# Mutating a nanobody against the UPF0122 protein GX090_05970

The target was GX090_05970, a UPF0122 protein from a Bacillota bacterium.

Target sequence: MDNRTRLILLYDFYGPLLTDRQRELFELHHQYDLSLGEIAENFQISRQAVHDLLRRTVSQLHHYEEKLQLMVKHFQRQALLQQLEQALAGGNVDAARALAGQLKNS

Starting nanobody: QVQLQESGGGLVQPGGSLRLSCAASGSTFGIQLMGWYRQVPGKERELVATISSSGNSVFADSARGRFTISRGNAKNTVYLQMNNLKPEDTAVYYCWSVIPRGMRGGTWGQGTQVTVSS

In silico complex, binder last:
């Protein structure tokens, strides 16, 4: 998974924990493709300050994943769901029950 | 349509303790984060602590070491244990919850006043 795709996914999970300014900055740069200079005009701050605020925002997203693990657990649940679908398609009721149990506890 | 009900606020002396509780009701399926923000009059709300449905947590620097956060057995209740309270902890404390990946913000409770004063 490339870095930009990972950042957008982290933002999907942890954006609610950011400040309003951090969310606005992240969206302008990563979703609307504004340059640091264009963002600096919007925020009425220097380009270096935008760079520093963006770097801190990205660092916070990674810190939240390190502590809360919502993204890794999401992928673990998706893998279990895929295995469950395969067990059901193959008529393996015992495997499907075990996988359903793991999903309930995940 | 999640409803959050806080309790446990009040007046306490410096060095004292309080335990805040928050119960989520309504459409609670898929809530992955619950936690607490606080607001001092004239300032923005700030994160205090949050906890995932799996029990993992994160704390603001001001809370680390003095506060703990936990979930109840049904996992729709969250508790904030606040120890060694200081006058600067005086604020309205808001319970907060979010279902990530479909919501940009969270759902807020009504708030409960915590006052630390001699």
């Amino acid at each position: 998974m490339d870095n930009r795709t990972r950042l957008i996914l982290l933002y999907d999970f942890y954006g609610p924990l950011l400040t309003d300014r951090q969310r606005e900055l992240f969206e302008l740069h990563h979703q609307y493709d504004l340059s640091l200079g264009e963002i600096a005009e919007n925020f009425q701050i220097s380009r270096q300050a935008v760079h520093d605020l963006l770097r801190r925002t990205v660092s916070q997203l990674h810190h939240y994943e390190e502590k809360l693990q919502l993204m890794v657990k999401h992928f673990q649940r998706q893998a279990l769901l895929q295995q469950l679908e395969q067990a059901l398609a193959g008529g393996n009721v015992d495997a499907a029950r075990a996988l359903a149990g793991q999903l309930k506890n995940s | 349509q999640v409803q959050l009900q806080e309790s446990g606020g009040g007046l306490v002396q410096p060095g004292g303790s309080l335990r805040l509780s928050c119960a989520a009701s309504g459409s609670t399926f898929g809530i992955q984060l619950m936690g607490w923000y606080r607001q001092v009059p004239g300032k923005e709300r700030e994160l205090v602590a949050t906890i995932s449905s799996s029990g993992n947590s994160v704390f603001a620097d001001s809370a680390r070491g003095r506060f703990t956060i936990s979930r109840g057995n049904a996992k729709n209740t969250v508790y904030l244990q606040m120890n060694n309270l200081k006058p600067e902890d005086t604020a309205v404390y808001y319970c907060w919850s979010v279902i990530p990946r479909g919501m940009r913000g969270g759902t807020w409770g009504q708030g409960t006043q915590v006052t630390v004063s001699s």

The target's site was almost entirely helical. It combined nonpolar residues, including Phe13, Pro16, Leu17, Leu68 and Leu70, with charged ones such as Asp12, Glu27, Lys67 and Lys73. The structures and effects on binding described here came from computation, with nothing measured experimentally.

## 1. Positions 57 and 104

With leucine in place of Ser57 and proline in place of Arg104, the nanobody's predicted affinity was far lower than at the start. Ser57, in CDR2, had only grazed target Lys67 and Leu68, whereas Arg104, in CDR3, had formed a salt bridge with target Glu27. The mutant could not be placed reliably. Proline removed a charge and restricted the backbone, but either mutation may have been responsible.

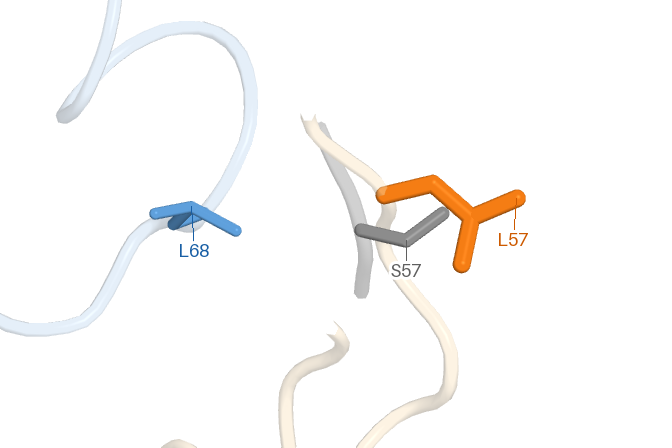
Leucine (orange) in place of Ser57 (gray), with target Leu68 (blue). In every panel, a dashed line is a polar contact in that particular model; the description keeps to bonds found in a majority of the models.

## 2. Position 101

Glutamate in place of Arg101 sent computed binding sharply down. This CDR3 arginine had rested against target Phe13 and His74, hydrogen-bonding to the latter. No dependable complex emerged for the mutant. The shorter, negative side chain may have lost that packing and been repelled by target Asp12.

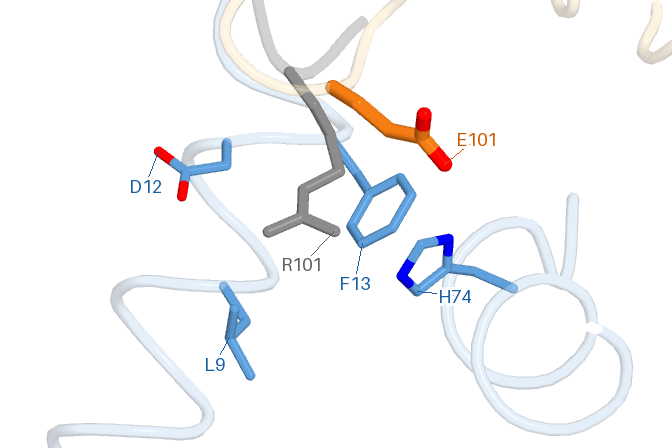
Glutamate in place of Arg101, with target Leu9, Asp12, Phe13 and His74.

## 3. Positions 32, 56 and 101

Phenylalanine in place of Gln32, alanine in place of Asn56 and glutamine in place of Arg101 gave much lower predicted affinity. Gln32, in CDR1, had brushed target Leu70, while Asn56, in CDR2, had contacted target Leu68 and hydrogen-bonded to Gln69. The new contacts were uncertain, though alanine cannot form side-chain hydrogen bonds and Arg101 was again missing.

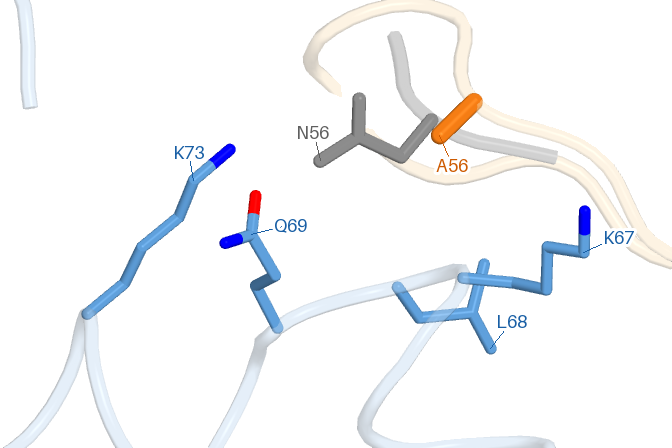
Alanine in place of Asn56, with target Lys67, Leu68, Gln69 and Lys73.

## 4. Positions 33, 98 and 104

This mutant carried phenylalanine in place of Leu33, isoleucine in place of Val98 and serine in place of Arg104, and computed binding went down steeply. Leu33, in CDR1, had nestled against target Leu17, Leu68 and Leu70, and Val98, in CDR3, against target Pro16. Without a reliable structure, crowding by the larger side chains and loss of the bridge to target Glu27 both remained plausible.

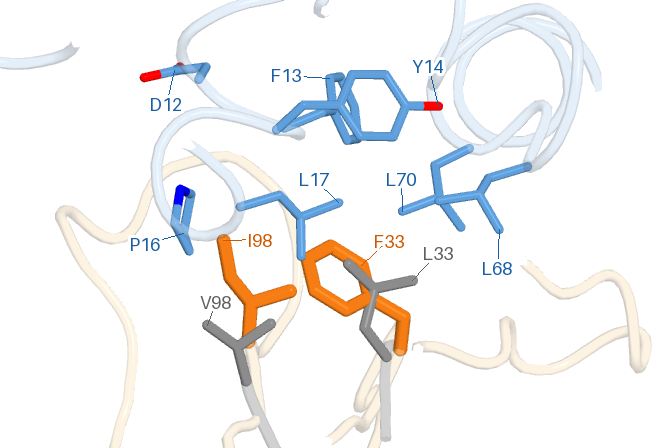
Phenylalanine in place of Leu33 and isoleucine in place of Val98, with target residues including Pro16, Leu17, Leu68 and Leu70.

## 5. Positions 30 and 58

Serine in place of Gly30 and isoleucine in place of Val58 lowered predicted affinity. Position 30, in CDR1, made no lasting contact in either form. In CDR2, isoleucine met target Tyr64, Lys67 and Leu68 as valine had, but nanobody Thr50 lost contact with Leu68. The extra carbon may have disturbed the local fit.

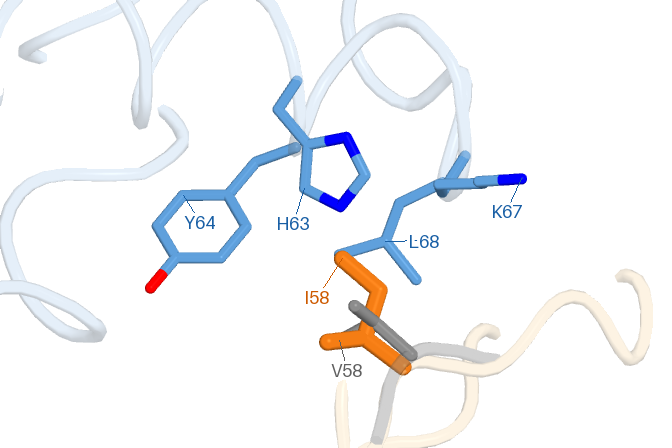
Isoleucine in place of Val58, with target His63, Tyr64, Lys67 and Leu68.

## 6. Positions 52 and 57

With phenylalanine in place of Ser52 and leucine in place of Ser57, computed binding fell a long way. Both CDR2 serines had lightly touched the target around Leu68. The mutant's position was unresolved, and the two bulky replacements may have needed more room than was available.

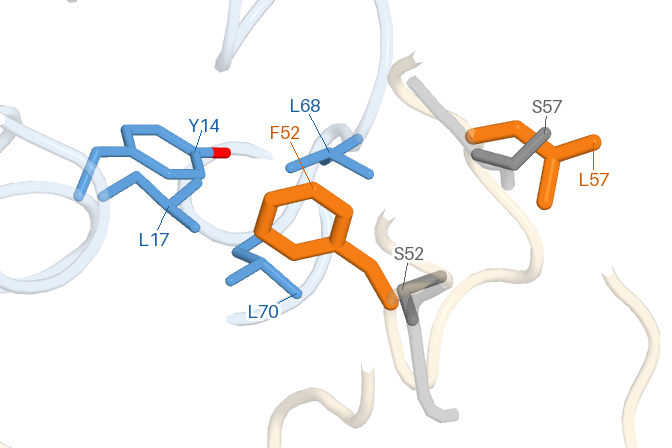
Phenylalanine in place of Ser52 and leucine in place of Ser57, overlaid on the earlier pose with target Tyr14, Leu17, Leu68 and Leu70.

## 7. Positions 52 and 98

Threonine in place of Ser52 and glycine in place of Val98 left predicted affinity far lower. Ser52 had skimmed target Leu68 and Leu70, and Val98 had lain against target Pro16. No trustworthy arrangement was found. Glycine offered Pro16 no side chain and may have loosened CDR3, but this mutant did not separate the two effects.

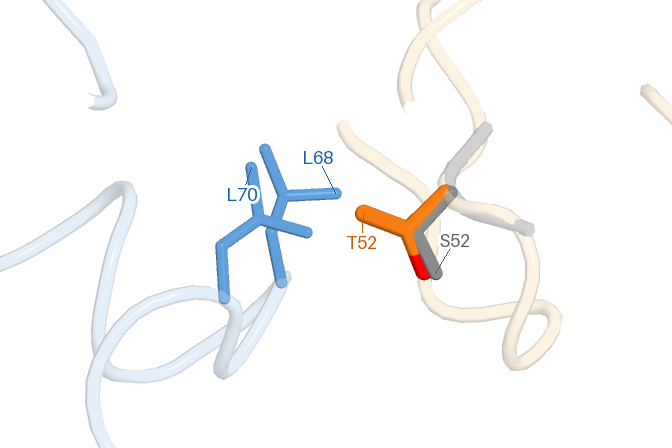
Threonine in place of Ser52, overlaid on the earlier pose with target Leu68 and Leu70.

## 8. Positions 33 and 56

Isoleucine in place of Leu33, together with methionine in place of Asn56, brought computed binding far down. The new contacts could not be established. Isoleucine branches nearer the backbone and may have fitted the target's leucines less well, while methionine lacked a polar group suited to target Gln69.

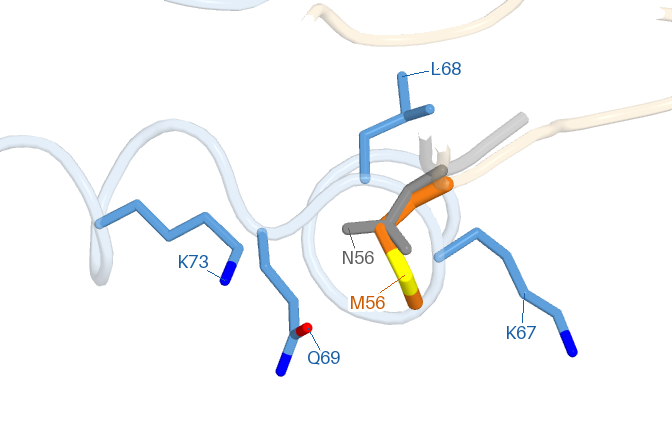
Methionine in place of Asn56, with target Lys67, Leu68, Gln69 and Lys73.

## 9. Position 58

With threonine in place of Val58, predicted affinity was much lower. The mutant had no convincing placement. Threonine resembles valine but exchanges a methyl for a hydroxyl, which suggested that the patch formed by target Tyr64, Lys67 and Leu68 preferred a nonpolar partner.

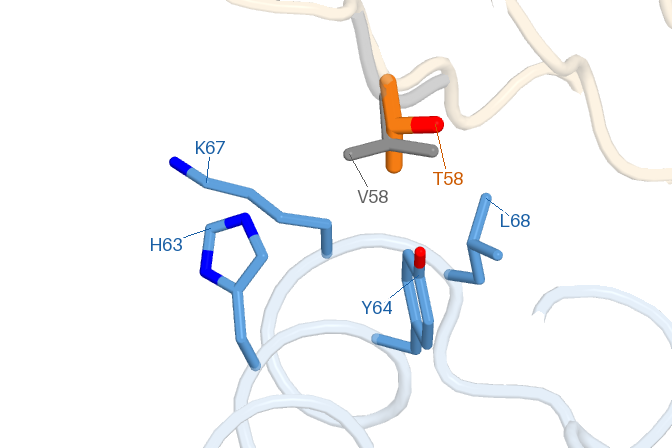
Threonine in place of Val58, overlaid on the earlier pose with target His63, Tyr64, Lys67 and Leu68.

## 10. Position 56

Arginine in place of Asn56 drove computed binding sharply down, leaving the starting design as the running best. Asparagine had engaged target Leu68 and Gln69, but arginine's contacts were undetermined. Its length, or its positive charge near target Lys67 and Lys73, could explain the drop.

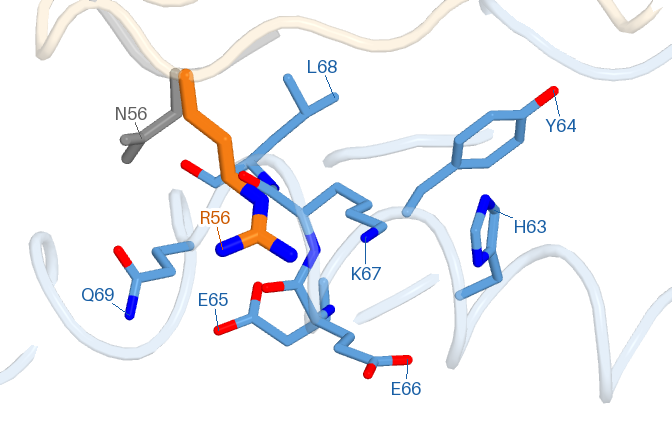
Arginine in place of Asn56, overlaid on the earlier pose with target His63 through Gln69.

## 11. Position 56

Aspartate in place of Asn56 raised predicted affinity, and this mutant became the running best. The residue stayed against target Leu68 and exchanged its hydrogen bond to Gln69 for a salt bridge with Lys73. Nanobody Ser54 also gained a hydrogen bond to that lysine. Aspartate probably helped by supplying a complementary charge with little change in shape.

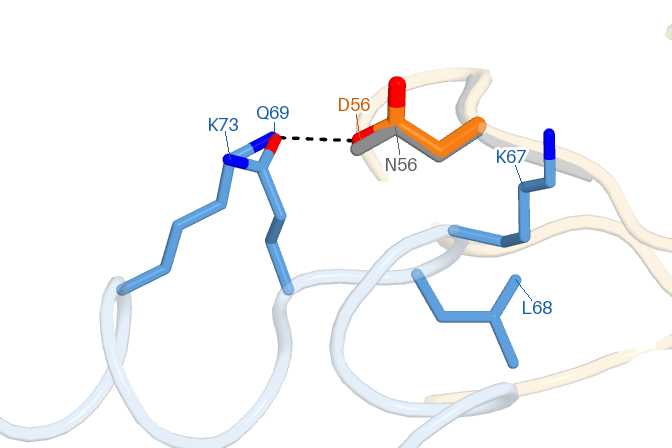
Aspartate in place of Asn56, with target Lys67, Leu68, Gln69 and Lys73.

## 12. Positions 32, 54 and 56

With glutamate in place of Gln32, aspartate in place of Ser54 and asparagine back in place of Asp56, computed binding went up. All three mutations were carried forward.

Position 56 gave up its salt bridge to target Lys73 but kept touching Leu68. Nanobody Glu32 and Asp54 each formed a salt bridge with that lysine, and Ser53 gained a hydrogen bond to it. Glu32 also settled against target Leu70, which glutamine had only brushed. Engaging the lysine from both CDR1 and CDR2 apparently outweighed the lost bridge, though no single mutation could be credited.

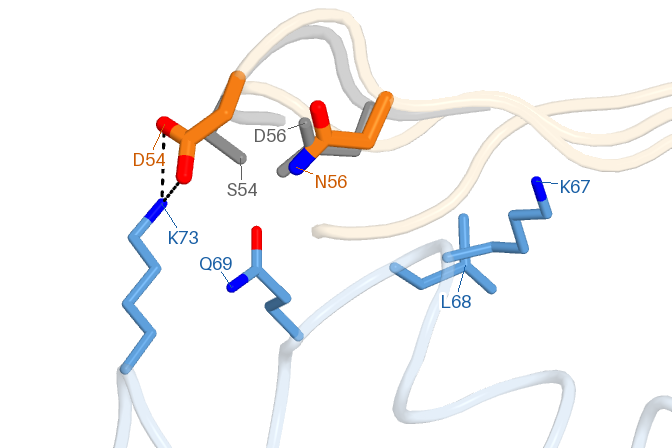
Asparagine in place of Asp56 and aspartate in place of Ser54, with target Lys67, Leu68, Gln69 and Lys73.

## 13. Position 50

Tryptophan in place of Thr50 made predicted affinity far lower than that of the running best. This CDR2 threonine had sat against target Leu17. The mutant could not be modelled with confidence, perhaps because the large indole ring did not fit there.

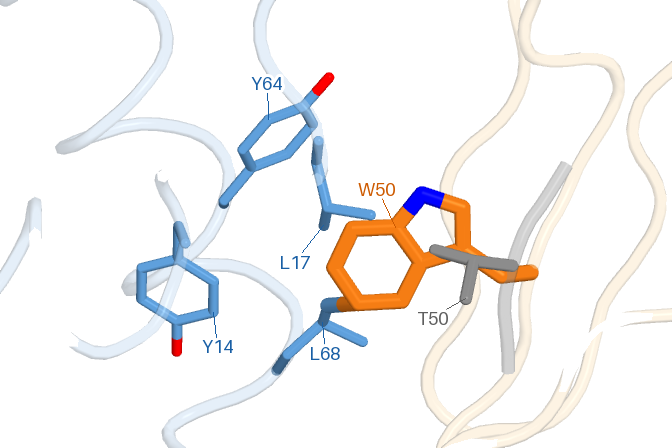
Tryptophan in place of Thr50, with target Tyr14, Leu17, Tyr64 and Leu68.

## 14. Positions 100 and 102

Threonine in place of both Pro100 and Gly102 left computed binding about level, so neither CDR3 mutation was kept. Thr100 reached target Phe13, whereas proline had made no persistent contact in the running best. However, position 102 lost its backbone hydrogen bond with target Asp12, and the hydrogen bonds from nanobody Ser53 and Arg101 to target Lys73 and His74 disappeared. Gains and losses may have cancelled.

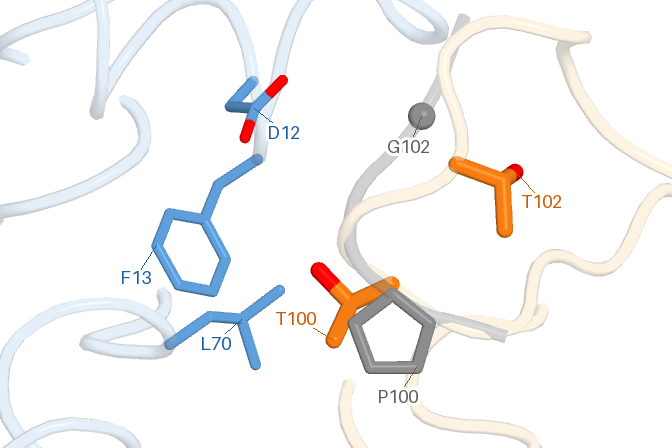
Threonine in place of Gly102 and Pro100, with target Asp12, Phe13 and Leu70.

## 15. Position 100

With arginine in place of Pro100, predicted affinity was essentially unchanged, and proline stayed. Arginine made a new contact with target Arg77, but the nearness of like charges probably offset any benefit. Nanobody Asp54 also lost its close packing with target Lys73.

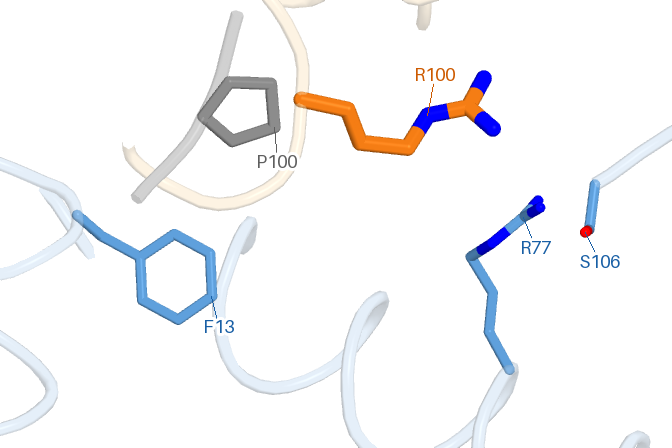
Arginine in place of Pro100, with target Phe13, Arg77 and Ser106.

## 16. Positions 52 and 103

Threonine in place of Ser52 and leucine in place of Met103 gave higher predicted affinity, and both entered the running best. Threonine fitted against target Leu68 and Leu70, which serine had scarcely reached. Position 103, in CDR3, only grazed target Pro16 before and after. Nanobody Asn56 gained a hydrogen bond to the backbone of target Leu68, and Pro100 met target Leu70.

Threonine's added methyl plausibly filled a small nonpolar gap, although its effect was not isolated. Its presence here suggested that Gly98 had been the greater problem in mutant 7, albeit in a different background.

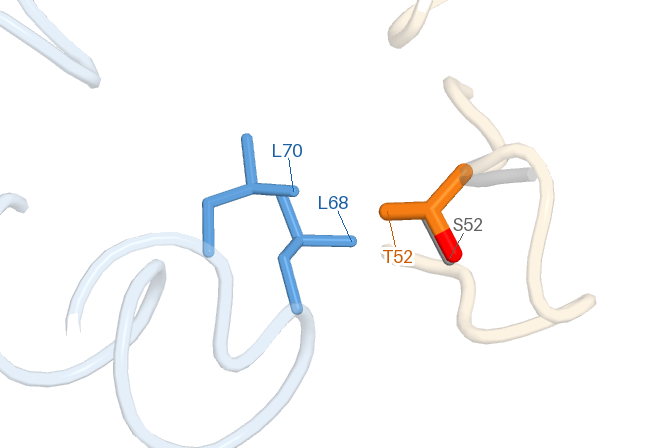
Threonine in place of Ser52, with target Leu68 and Leu70.

## 17. Position 33

With tyrosine in place of Leu33, computed binding went down, and leucine was retained. Tyrosine preserved the contact with target Leu70, added one with Leu17 and hydrogen-bonded to the backbone of Phe13. Yet nanobody Glu32 lost its salt bridge with target Lys73, and Pro100 left target Leu70. Accommodating the ring seemed to cost more than its new contacts supplied.

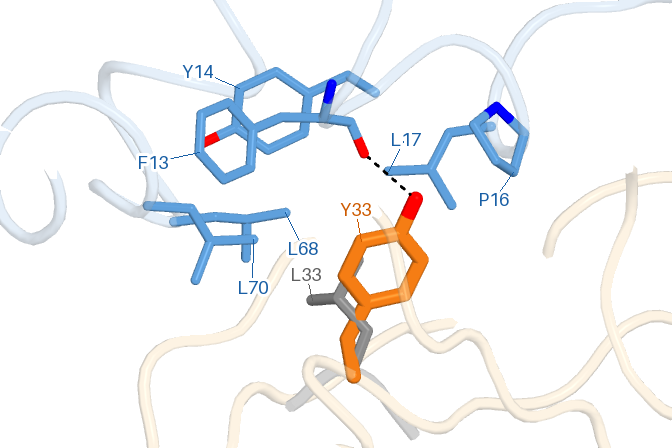
Tyrosine in place of Leu33, with target residues including Phe13, Leu17 and Leu70.

## What this target wants from a binder

Mutant 16 was the overall best, with far higher predicted affinity than the start and a confidently modelled interface. It differed from the starting nanobody in carrying Glu32, Thr52, Asp54 and Leu103.

Final sequence: QVQLQESGGGLVQPGGSLRLSCAASGSTFGIELMGWYRQVPGKERELVATITSDGNSVFADSARGRFTISRGNAKNTVYLQMNNLKPEDTAVYYCWSVIPRGLRGGTWGQGTQVTVSS

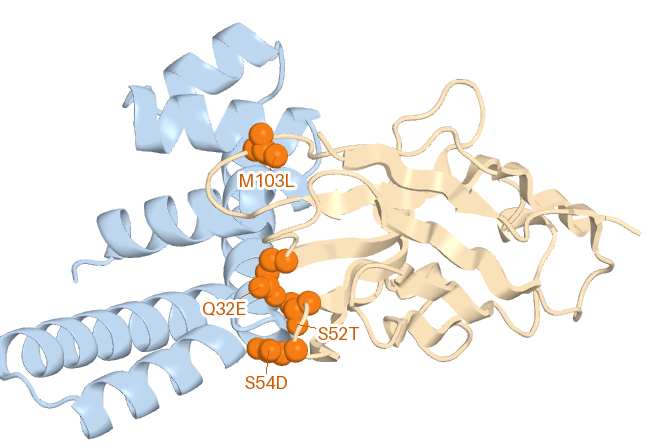
The final complex, with the target pale blue, the nanobody pale orange and the side chains that differ from the start as orange spheres.

The predictions favored negative charge around target Lys73, supplied by nanobody Glu32 and Asp54 and supported by a hydrogen bond from Ser53. Over the target's leucines and Tyr64, they favored modest side chains: nanobody Leu33, Thr50, Thr52 and a nonpolar Val58, with asparagine or aspartate at 56.

In CDR3, the favored design kept aromatic Trp96 against target Pro16 and Leu17, and Pro100 against target Phe13 and Leu70, although position 100 had tolerated substitution. Positive Arg101 and Arg104 paired with target Asp12 and Glu27, respectively. Framework Tyr37 and Leu47 also met target Pro16 and Leu17 but, like Trp96, were never varied.

Single mutations argued against tyrosine at 33, tryptophan at 50, arginine at 56, threonine at 58 and glutamate at 101. Overall, computed binding favored matched charges and small adjustments of shape over large additions of bulk.